# Designing an antibody Fv against SdhE

The target is SdhE from Stenotrophomonas, a small assembly factor that helps attach FAD to succinate dehydrogenase. The site is a loop and its flanking helices, a surface that mixes charged and hydrophobic side chains.

Target sequence: MDEATELKRIRWRSRRGMRELDRLFDRYLDHAWATAPTAERAVFLRMLDCEDDKLWRWSMGYEECPDVELVALLRKIAAMPA

Starting Fv: VH: QVQLVQSGAEVKKPGSSVKVSCKASGGNLNRHPVSWVRQAPGQGLEWMGWINAFLRKLNYAQKFQGRVIITADESSNTAYMELNSLKSEDTAVYYCAKYTRVSSPQDPDSNLLYMTIWGQGTMVTVSS VL: DIVLTQTPLSLPVSLGDQASISCRSSQSVVFSGGDTLLHWYLQKPGQSPKLLIYKVSNRVSGVPDRFSGSGSGTDFTLKISRVEAEDLGVYFCSQDDYEMIVTFGAGTKLELK

Co-folded model of the target and the binder:
């Protein structure tokens, strides 16, 4: 599977119907995915497997996320342009 | 143990602005939100908004939208609340409150955050 | 926005009495994990508010077991089984909505008769 096809599949998988989560995933896919190390991509794919209400609370900082790699990724995404 | 120390009391004229500071000591403000809550003399608590500087998120109560600016400076470990276009109704004690985890025998695994650490309050008096 | 209605607004008691404070929410907000973010605070005279009960019924560490919270949907109650002098003050309920907007009730003053 080439990179363009893989990105399309990941972007489809990232649709949650929650505007804030969809924007969070789009920021990463638009600004970082193409040049991200394999390890960082794996953290992003793990983020996609999180429950929506957990991810919402973590992305807003209303619940403490126990996964330090997800926390680092959320902070990196927060610094990206819209 | 984290403590929040707020700036001193202020007397302001109607139409002016006030900026209240909230400095953390014994810990930092970094990952967890800080809310601002006010209390007019003899009245209840009124939530104004929160900020999470680490995640670059904030939210304001609708009543204060357009008049309140909440910011934080991670390097100085200080949160700020600025209220513009002051009116006499804005006379109140202004509190900052930091969110932290709590423990309970009934809820040992909770990672949700609650307003547990409060500053001492800052009296802002608006009068001509 | 959520509106919280507390009753009574003033609750005169004798020490040793049972006290009961009601908080009624204008909306039922339950997160997918079953959490209702309804909390109780005590503000003693001259002090900042202090979190007492979180998520309806969970006592913060150090809060005596004479305090109990209960309720579901839109109706919530804080009970004190035997009021002590240190319990006097103003009790506030609060609730967070889905957008993490916080609302406080107007408060209930627990005071000596």

On SdhE, the loop runs from Gly61 to Pro66, between helical stretches spanning Asp53 to Met60 and Val71 to Ala79. Binder residues are marked HC (heavy chain) or LC (light chain), and unmarked residues belong to the target. Numbering is sequential along each chain and follows no antibody scheme.

Every structure and binding outcome here is a computed prediction, with no assay behind it. Each candidate is made from, and compared with, the best design so far, called the incumbent.

1. This candidate combines HC Leu113Ile, LC Phe31Ile and LC Tyr98Phe. HC Leu113 lies against Tyr62 and Glu63, sharing a backbone hydrogen bond with Tyr62, while LC Phe31 rests on Arg57 and LC Tyr98 grazes Trp56. Swapped into the incumbent, the substitutions leave predicted binding about the same. Both isoleucines make only faint contact and the hydrogen bond disappears, but LC Phe98 settles against Trp56 and LC Glu99 against Tyr62. The gains may offset the losses, and the starting design stays.

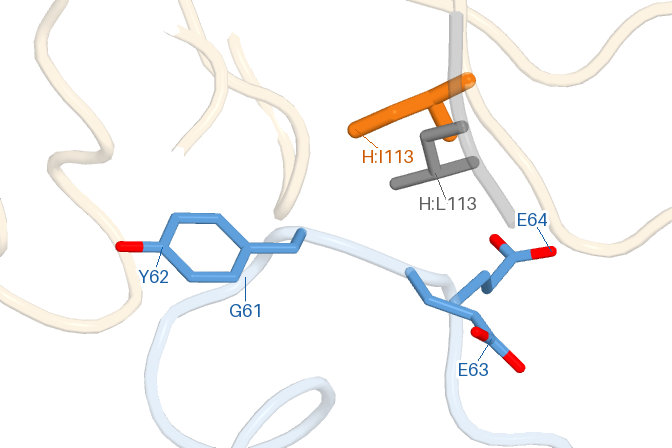
HC Leu113Ile beside Gly61, Tyr62, Glu63 and Glu64, with the old side chain gray, the new one orange and target residues blue. The close-ups each come from a single predicted structure, whose polar contacts are dashed; the discussion ignores those that don't recur across predictions.

2. HC Leu112Arg replaces a leucine touching Glu63, and LC Asp96Met replaces a residue with no lasting target contact. Following these substitutions, the binder is expected to hold SdhE about as tightly as the incumbent, so neither is kept. The new arginine forms a salt bridge with Glu63 but also lies against Arg57, where repulsion may cancel the benefit. LC Met96 reaches Tyr62.

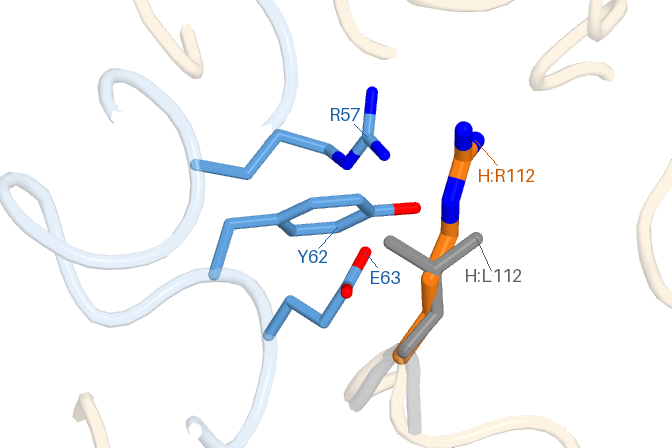
HC Leu112Arg with Arg57, Tyr62 and Glu63.

3. Next come HC His32Lys, HC Lys57Tyr and HC Arg101His. HC His32 brushes Glu64, HC Lys57 pairs with Glu20 and leans on Met60, and HC Arg101 forms a salt bridge with Glu64. Carrying all three, the binder is predicted to bind far worse than the incumbent. No reliable bound structure emerges. Removing the positive partners of target glutamates is a plausible cause, though the individual effects cannot be separated.

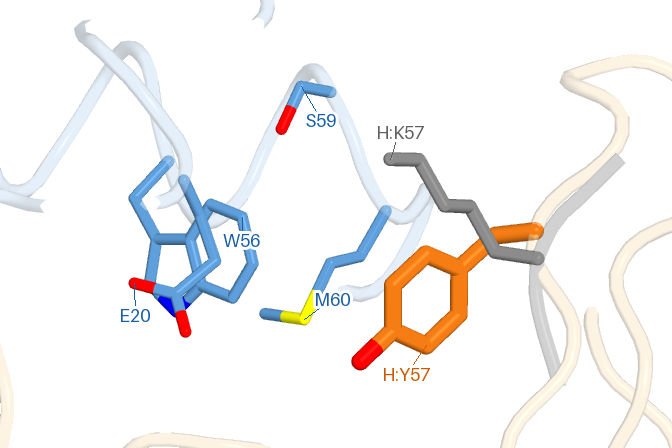
HC Lys57Tyr with Glu20, Trp56, Ser59 and Met60.

4. HC Arg31Trp and HC Phe54Trp alter residues that both touch Val71. HC Phe54 also lies along Arg75 and hydrogen-bonds to it through the backbone. The likely effect is that binding gets weaker, and the pair is dropped. The tryptophans preserve those same contacts, so the contacts do not explain the decline.

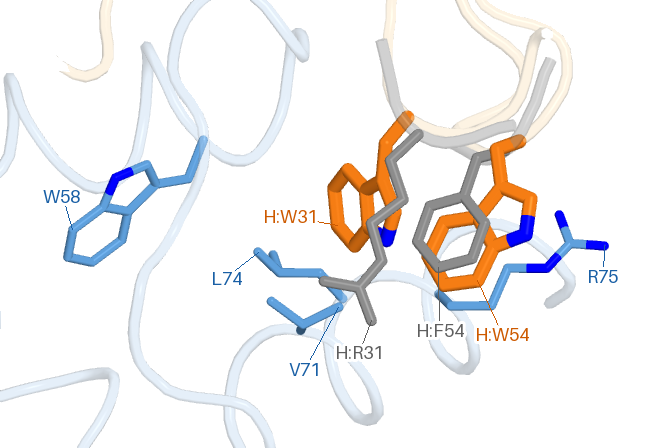
HC Phe54Trp and HC Arg31Trp with Trp58, Val71, Leu74 and Arg75.

5. LC Gly33Asp adds a charge in CDR-L1, where the glycine just reaches Asp53. Swap it in and the binder ends up weaker in the prediction, so glycine stays. The aspartate makes salt bridges with Lys54 and Arg57 but sits close to Glu63. That repulsion, or the loss of glycine's backbone freedom, may outweigh the new pairings.

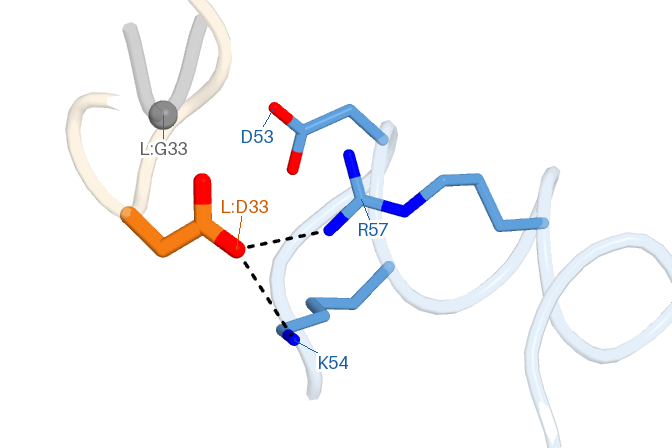
LC Gly33Asp with Asp53, Lys54 and Arg57.

6. This candidate carries HC Asn111Asp, HC Leu112Phe and LC Asp35Tyr. HC Asn111 contacts Glu63 and Glu64 and bonds backbone to backbone with Glu64. HC Leu112 touches Glu63, while LC Asp35 has no consistent partner. Taken together, the substitutions appear to strongly disfavor predicted binding and are discarded. The binding geometry is uncertain, but an aspartate beside the target's glutamates could well be repelled.

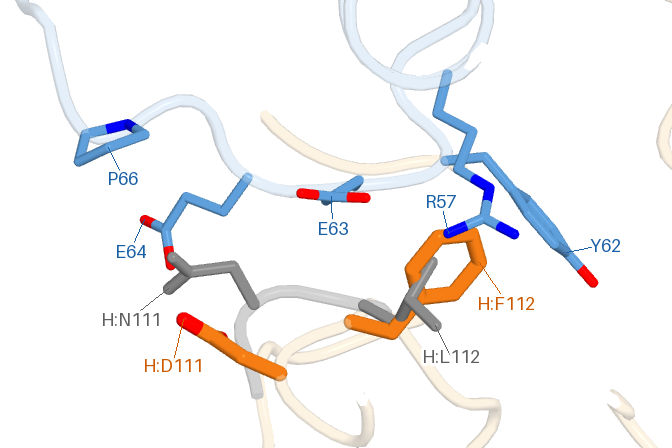
HC Leu112Phe and HC Asn111Asp overlaid on the incumbent's pose, with Arg57, Tyr62, Glu63, Glu64 and Pro66.

7. HC Leu55Glu and HC Leu113Lys put charges in place of leucines, the first resting on Leu74 and the second on Tyr62 and Glu63. Swapped into the incumbent, they severely impair modelled binding and are not kept. The Fv cannot be placed with confidence. Burying a charge against nonpolar atoms is costly, which could matter at either position.

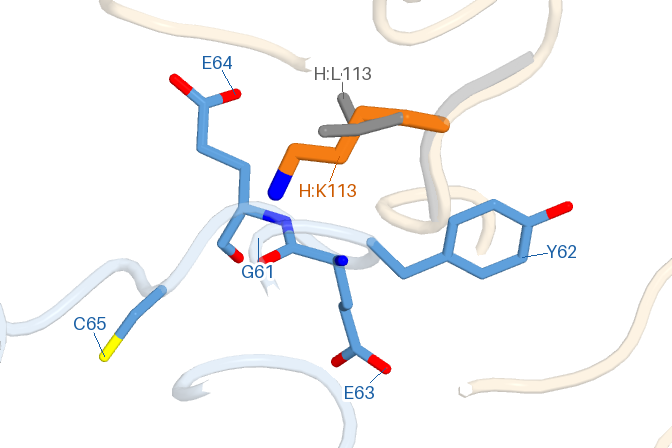
HC Leu113Lys overlaid on the incumbent's pose, with the target loop from Gly61 to Cys65.

8. The substitutions here are HC Pro33Ser, HC Asn111Arg and LC Glu99Lys. HC Pro33 skims Gly61, HC Asn111 lies along Glu63 and Glu64, and LC Glu99 makes no regular contact. Following these changes, the binder is expected to bind more tightly, and it becomes the incumbent. HC Arg111 keeps the backbone bond to Glu64, adds a salt bridge to it and reaches Pro66. HC Ser33 and LC Lys99 only graze Gly61 and Trp56, respectively, so the arginine is the likeliest contributor, though it is not tested alone. Elsewhere, HC Leu113 gains contact with Glu64 and HC Leu55 slips off Leu74.

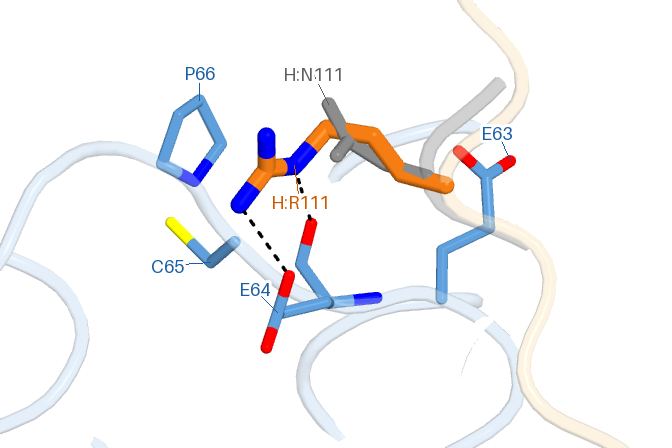
HC Asn111Arg with Glu63, Glu64, Cys65 and Pro66.

9. HC Leu55Phe enlarges a CDR-H2 residue that now rests on Met60. Carrying it, the binder is predicted to bind better than the incumbent and takes its place. The ring lies against Gly61 and restores contact with Leu74, suggesting that it fills this space better than leucine. HC Arg31 also gains a hydrogen bond to the Cys65 backbone, and HC Trp50 meets Tyr62, although HC Ala53 loses a hydrogen bond to Arg75.

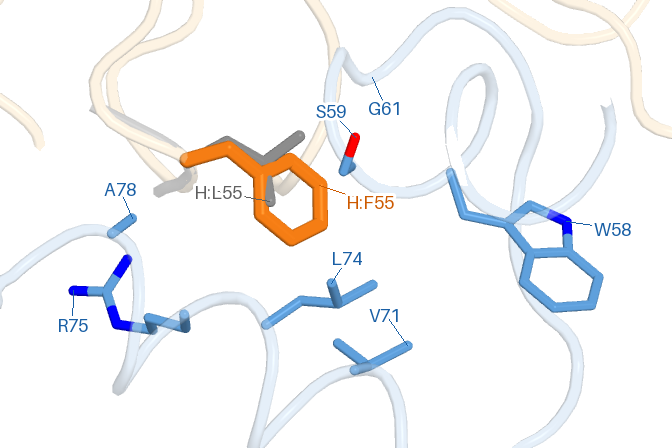
HC Leu55Phe with Trp58, Ser59, Gly61, Val71, Leu74, Arg75 and Ala78.

10. This candidate joins HC Phe54Gln, HC Arg56Met and LC Gly33Ile. HC Phe54 covers Val71 and Arg75, HC Arg56 lies over Ala78 and Ala79, and LC Gly33 brushes Asp53. The likely effect is that binding gets much weaker, so the incumbent stands. HC Met56 keeps the alanine contacts and LC Ile33 meets Arg57, but HC Gln54 retains only its packing against Arg75. HC Arg31 also lets go of Val71 and Cys65. Uncovering the hydrophobic Val71 may account for part of the loss.

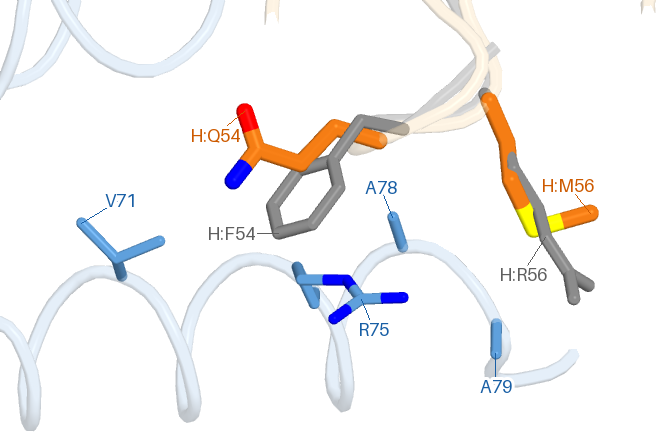
HC Phe54Gln and HC Arg56Met with Val71, Arg75, Ala78 and Ala79.

11. Next are HC Asn52Arg, HC Arg111Trp and LC Tyr98Val. HC Asn52 lightly touches Met60 and Gly61, HC Arg111 runs along Glu63, Glu64 and Pro66, and LC Tyr98 grazes Trp56. Swap these in and the binder ends up far weaker by prediction, so none carries forward. There is no dependable complex to inspect. Losing a positive charge beside the acidic loop could contribute, as could crowding by the larger HC Arg52.

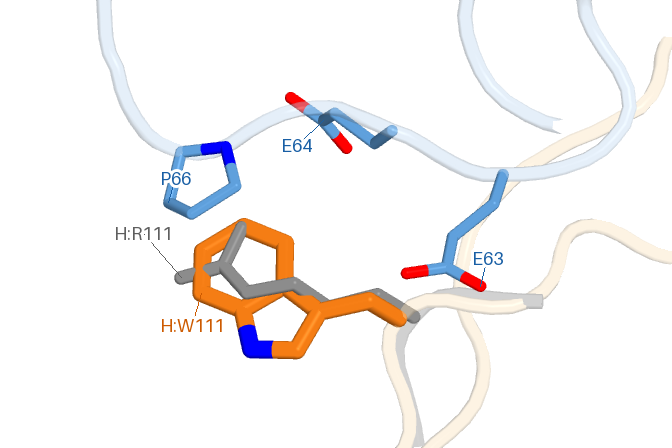
HC Arg111Trp with Glu63, Glu64 and Pro66.

12. HC Phe54Gln is now paired with LC Phe31Gly. The HC ring sits on Val71 and Arg75, and the LC ring on Trp56 and Arg57. Taken together, the substitutions appear to heavily disfavor computed binding and are set aside. LC Gly31 has no stable contact, and Val71 again loses both HC 54 and HC Arg31. The repeat casts suspicion on the glutamine, but removing the LC ring may also matter.

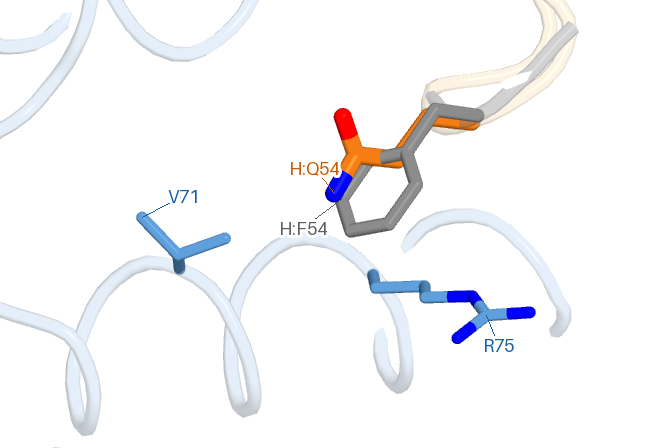
HC Phe54Gln with Val71 and Arg75.

13. This candidate combines HC Phe55Ile, HC Arg101Gln and HC Leu113Gln. HC Phe55 contacts Gly61 and Leu74, HC Arg101 pairs with Glu64, and HC Leu113 lines Tyr62 through Glu64. Swapped into the incumbent, the changes sharply impair predicted binding and are dropped. The bound arrangement is unresolved. Giving up a ring, a charge and a hydrophobic side chain together probably removes too much support.

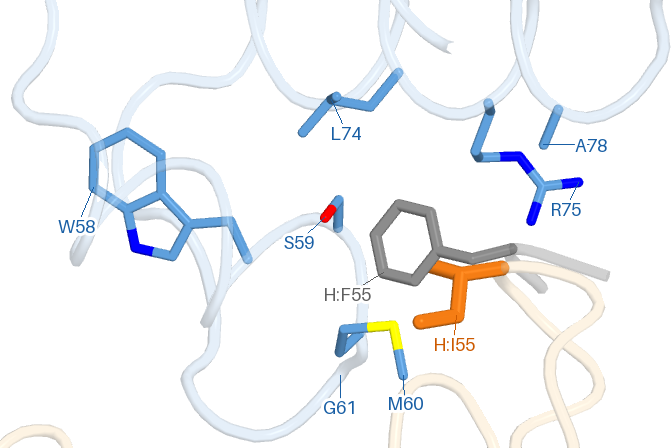
HC Phe55Ile with Trp58 through Gly61, Leu74, Arg75 and Ala78.

14. LC Asp35Lys reverses the charge of a CDR-L1 residue that, in this incumbent, forms a salt bridge with Arg57. Following the substitution, the binder is expected to bind about as tightly as before, and the aspartate stays. The lysine finds no lasting partner. The original bridge may be worth little, as is common for charge pairs exposed to water.

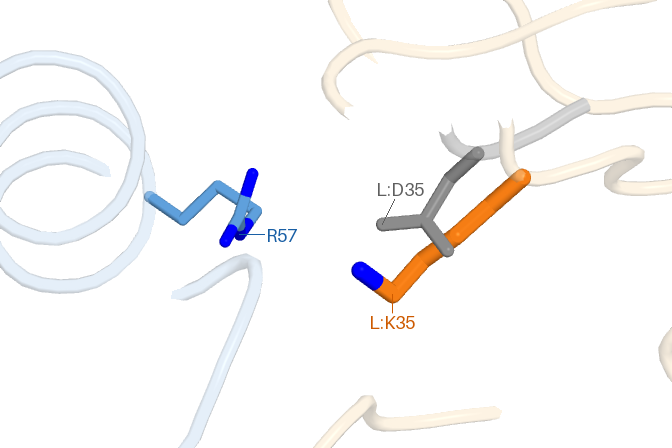
LC Asp35Lys with Arg57.

15. HC Leu112Met changes a CDR-H3 residue lying against Arg57 and Glu63, while LC Thr36Ile changes one with no persistent target contact. Carrying both, the binder is predicted to bind better than the incumbent and replaces it. HC Met112 keeps the old contacts and adds Tyr62, perhaps because its unbranched chain adapts well to the surface. LC Leu37 also meets Tyr62, LC Asp96 hydrogen-bonds to it, and HC Phe55 reaches Ser59. LC Ile36 still makes no steady contact, but could help indirectly by shaping its loop.

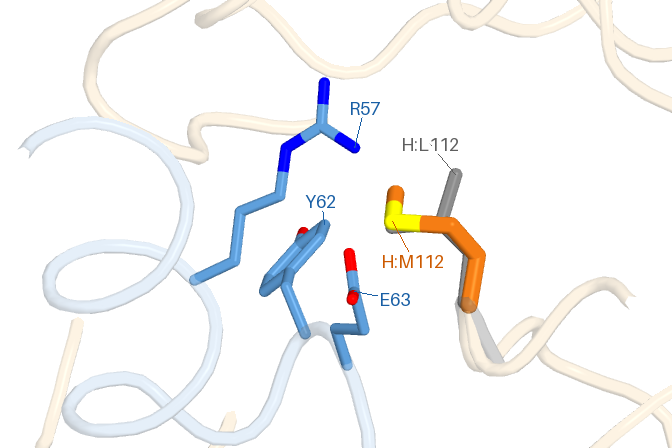
HC Leu112Met with Arg57, Tyr62 and Glu63.

Candidate 15 is the best design overall, with a confidently modelled interface and far better predicted binding than the start. It carries HC Pro33Ser, HC Leu55Phe, HC Asn111Arg, HC Leu112Met, LC Thr36Ile and LC Glu99Lys.

Final Fv: VH: QVQLVQSGAEVKKPGSSVKVSCKASGGNLNRHSVSWVRQAPGQGLEWMGWINAFFRKLNYAQKFQGRVIITADESSNTAYMELNSLKSEDTAVYYCAKYTRVSSPQDPDSRMLYMTIWGQGTMVTVSS VL: DIVLTQTPLSLPVSLGDQASISCRSSQSVVFSGGDILLHWYLQKPGQSPKLLIYKVSNRVSGVPDRFSGSGSGTDFTLKISRVEAEDLGVYFCSQDDYKMIVTFGAGTKLELK

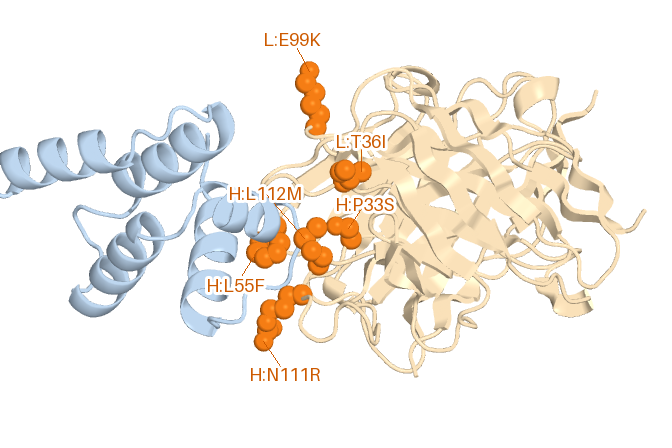
The whole final complex, with SdhE pale blue, the binder pale orange and side chains that differ from the start as orange spheres.

So what does SdhE want from a binder? Against the helix bearing Val71, Leu74 and Arg75, the predictions favor phenylalanine at HC 54 and HC 55. The evidence is cleanest at HC 55, the only position where a lone substitution improves predicted binding. At HC 54, candidates with tryptophan or glutamine fare worse, although each carries other changes.

Along the acidic loop, the predictions favor arginines at HC 101 and HC 111 near Glu64, followed by methionine at HC 112 and a hydrophobic residue such as leucine at HC 113. The latter two help surround Tyr62, together with HC Trp50 and LC Phe31, LC Leu37, LC Asp96 and LC Met100. These preferences are inferred from grouped substitutions.

With the same caution, the predictions argue against charged or polar replacements at HC 54, HC 55 and HC 113, and against aspartate or tryptophan at HC 111. They also favor keeping glycine at LC 33. Salt bridges around Arg57 and Glu63 bring no evident predicted gain, probably because a charge that attracts one of these neighbors can repel the other.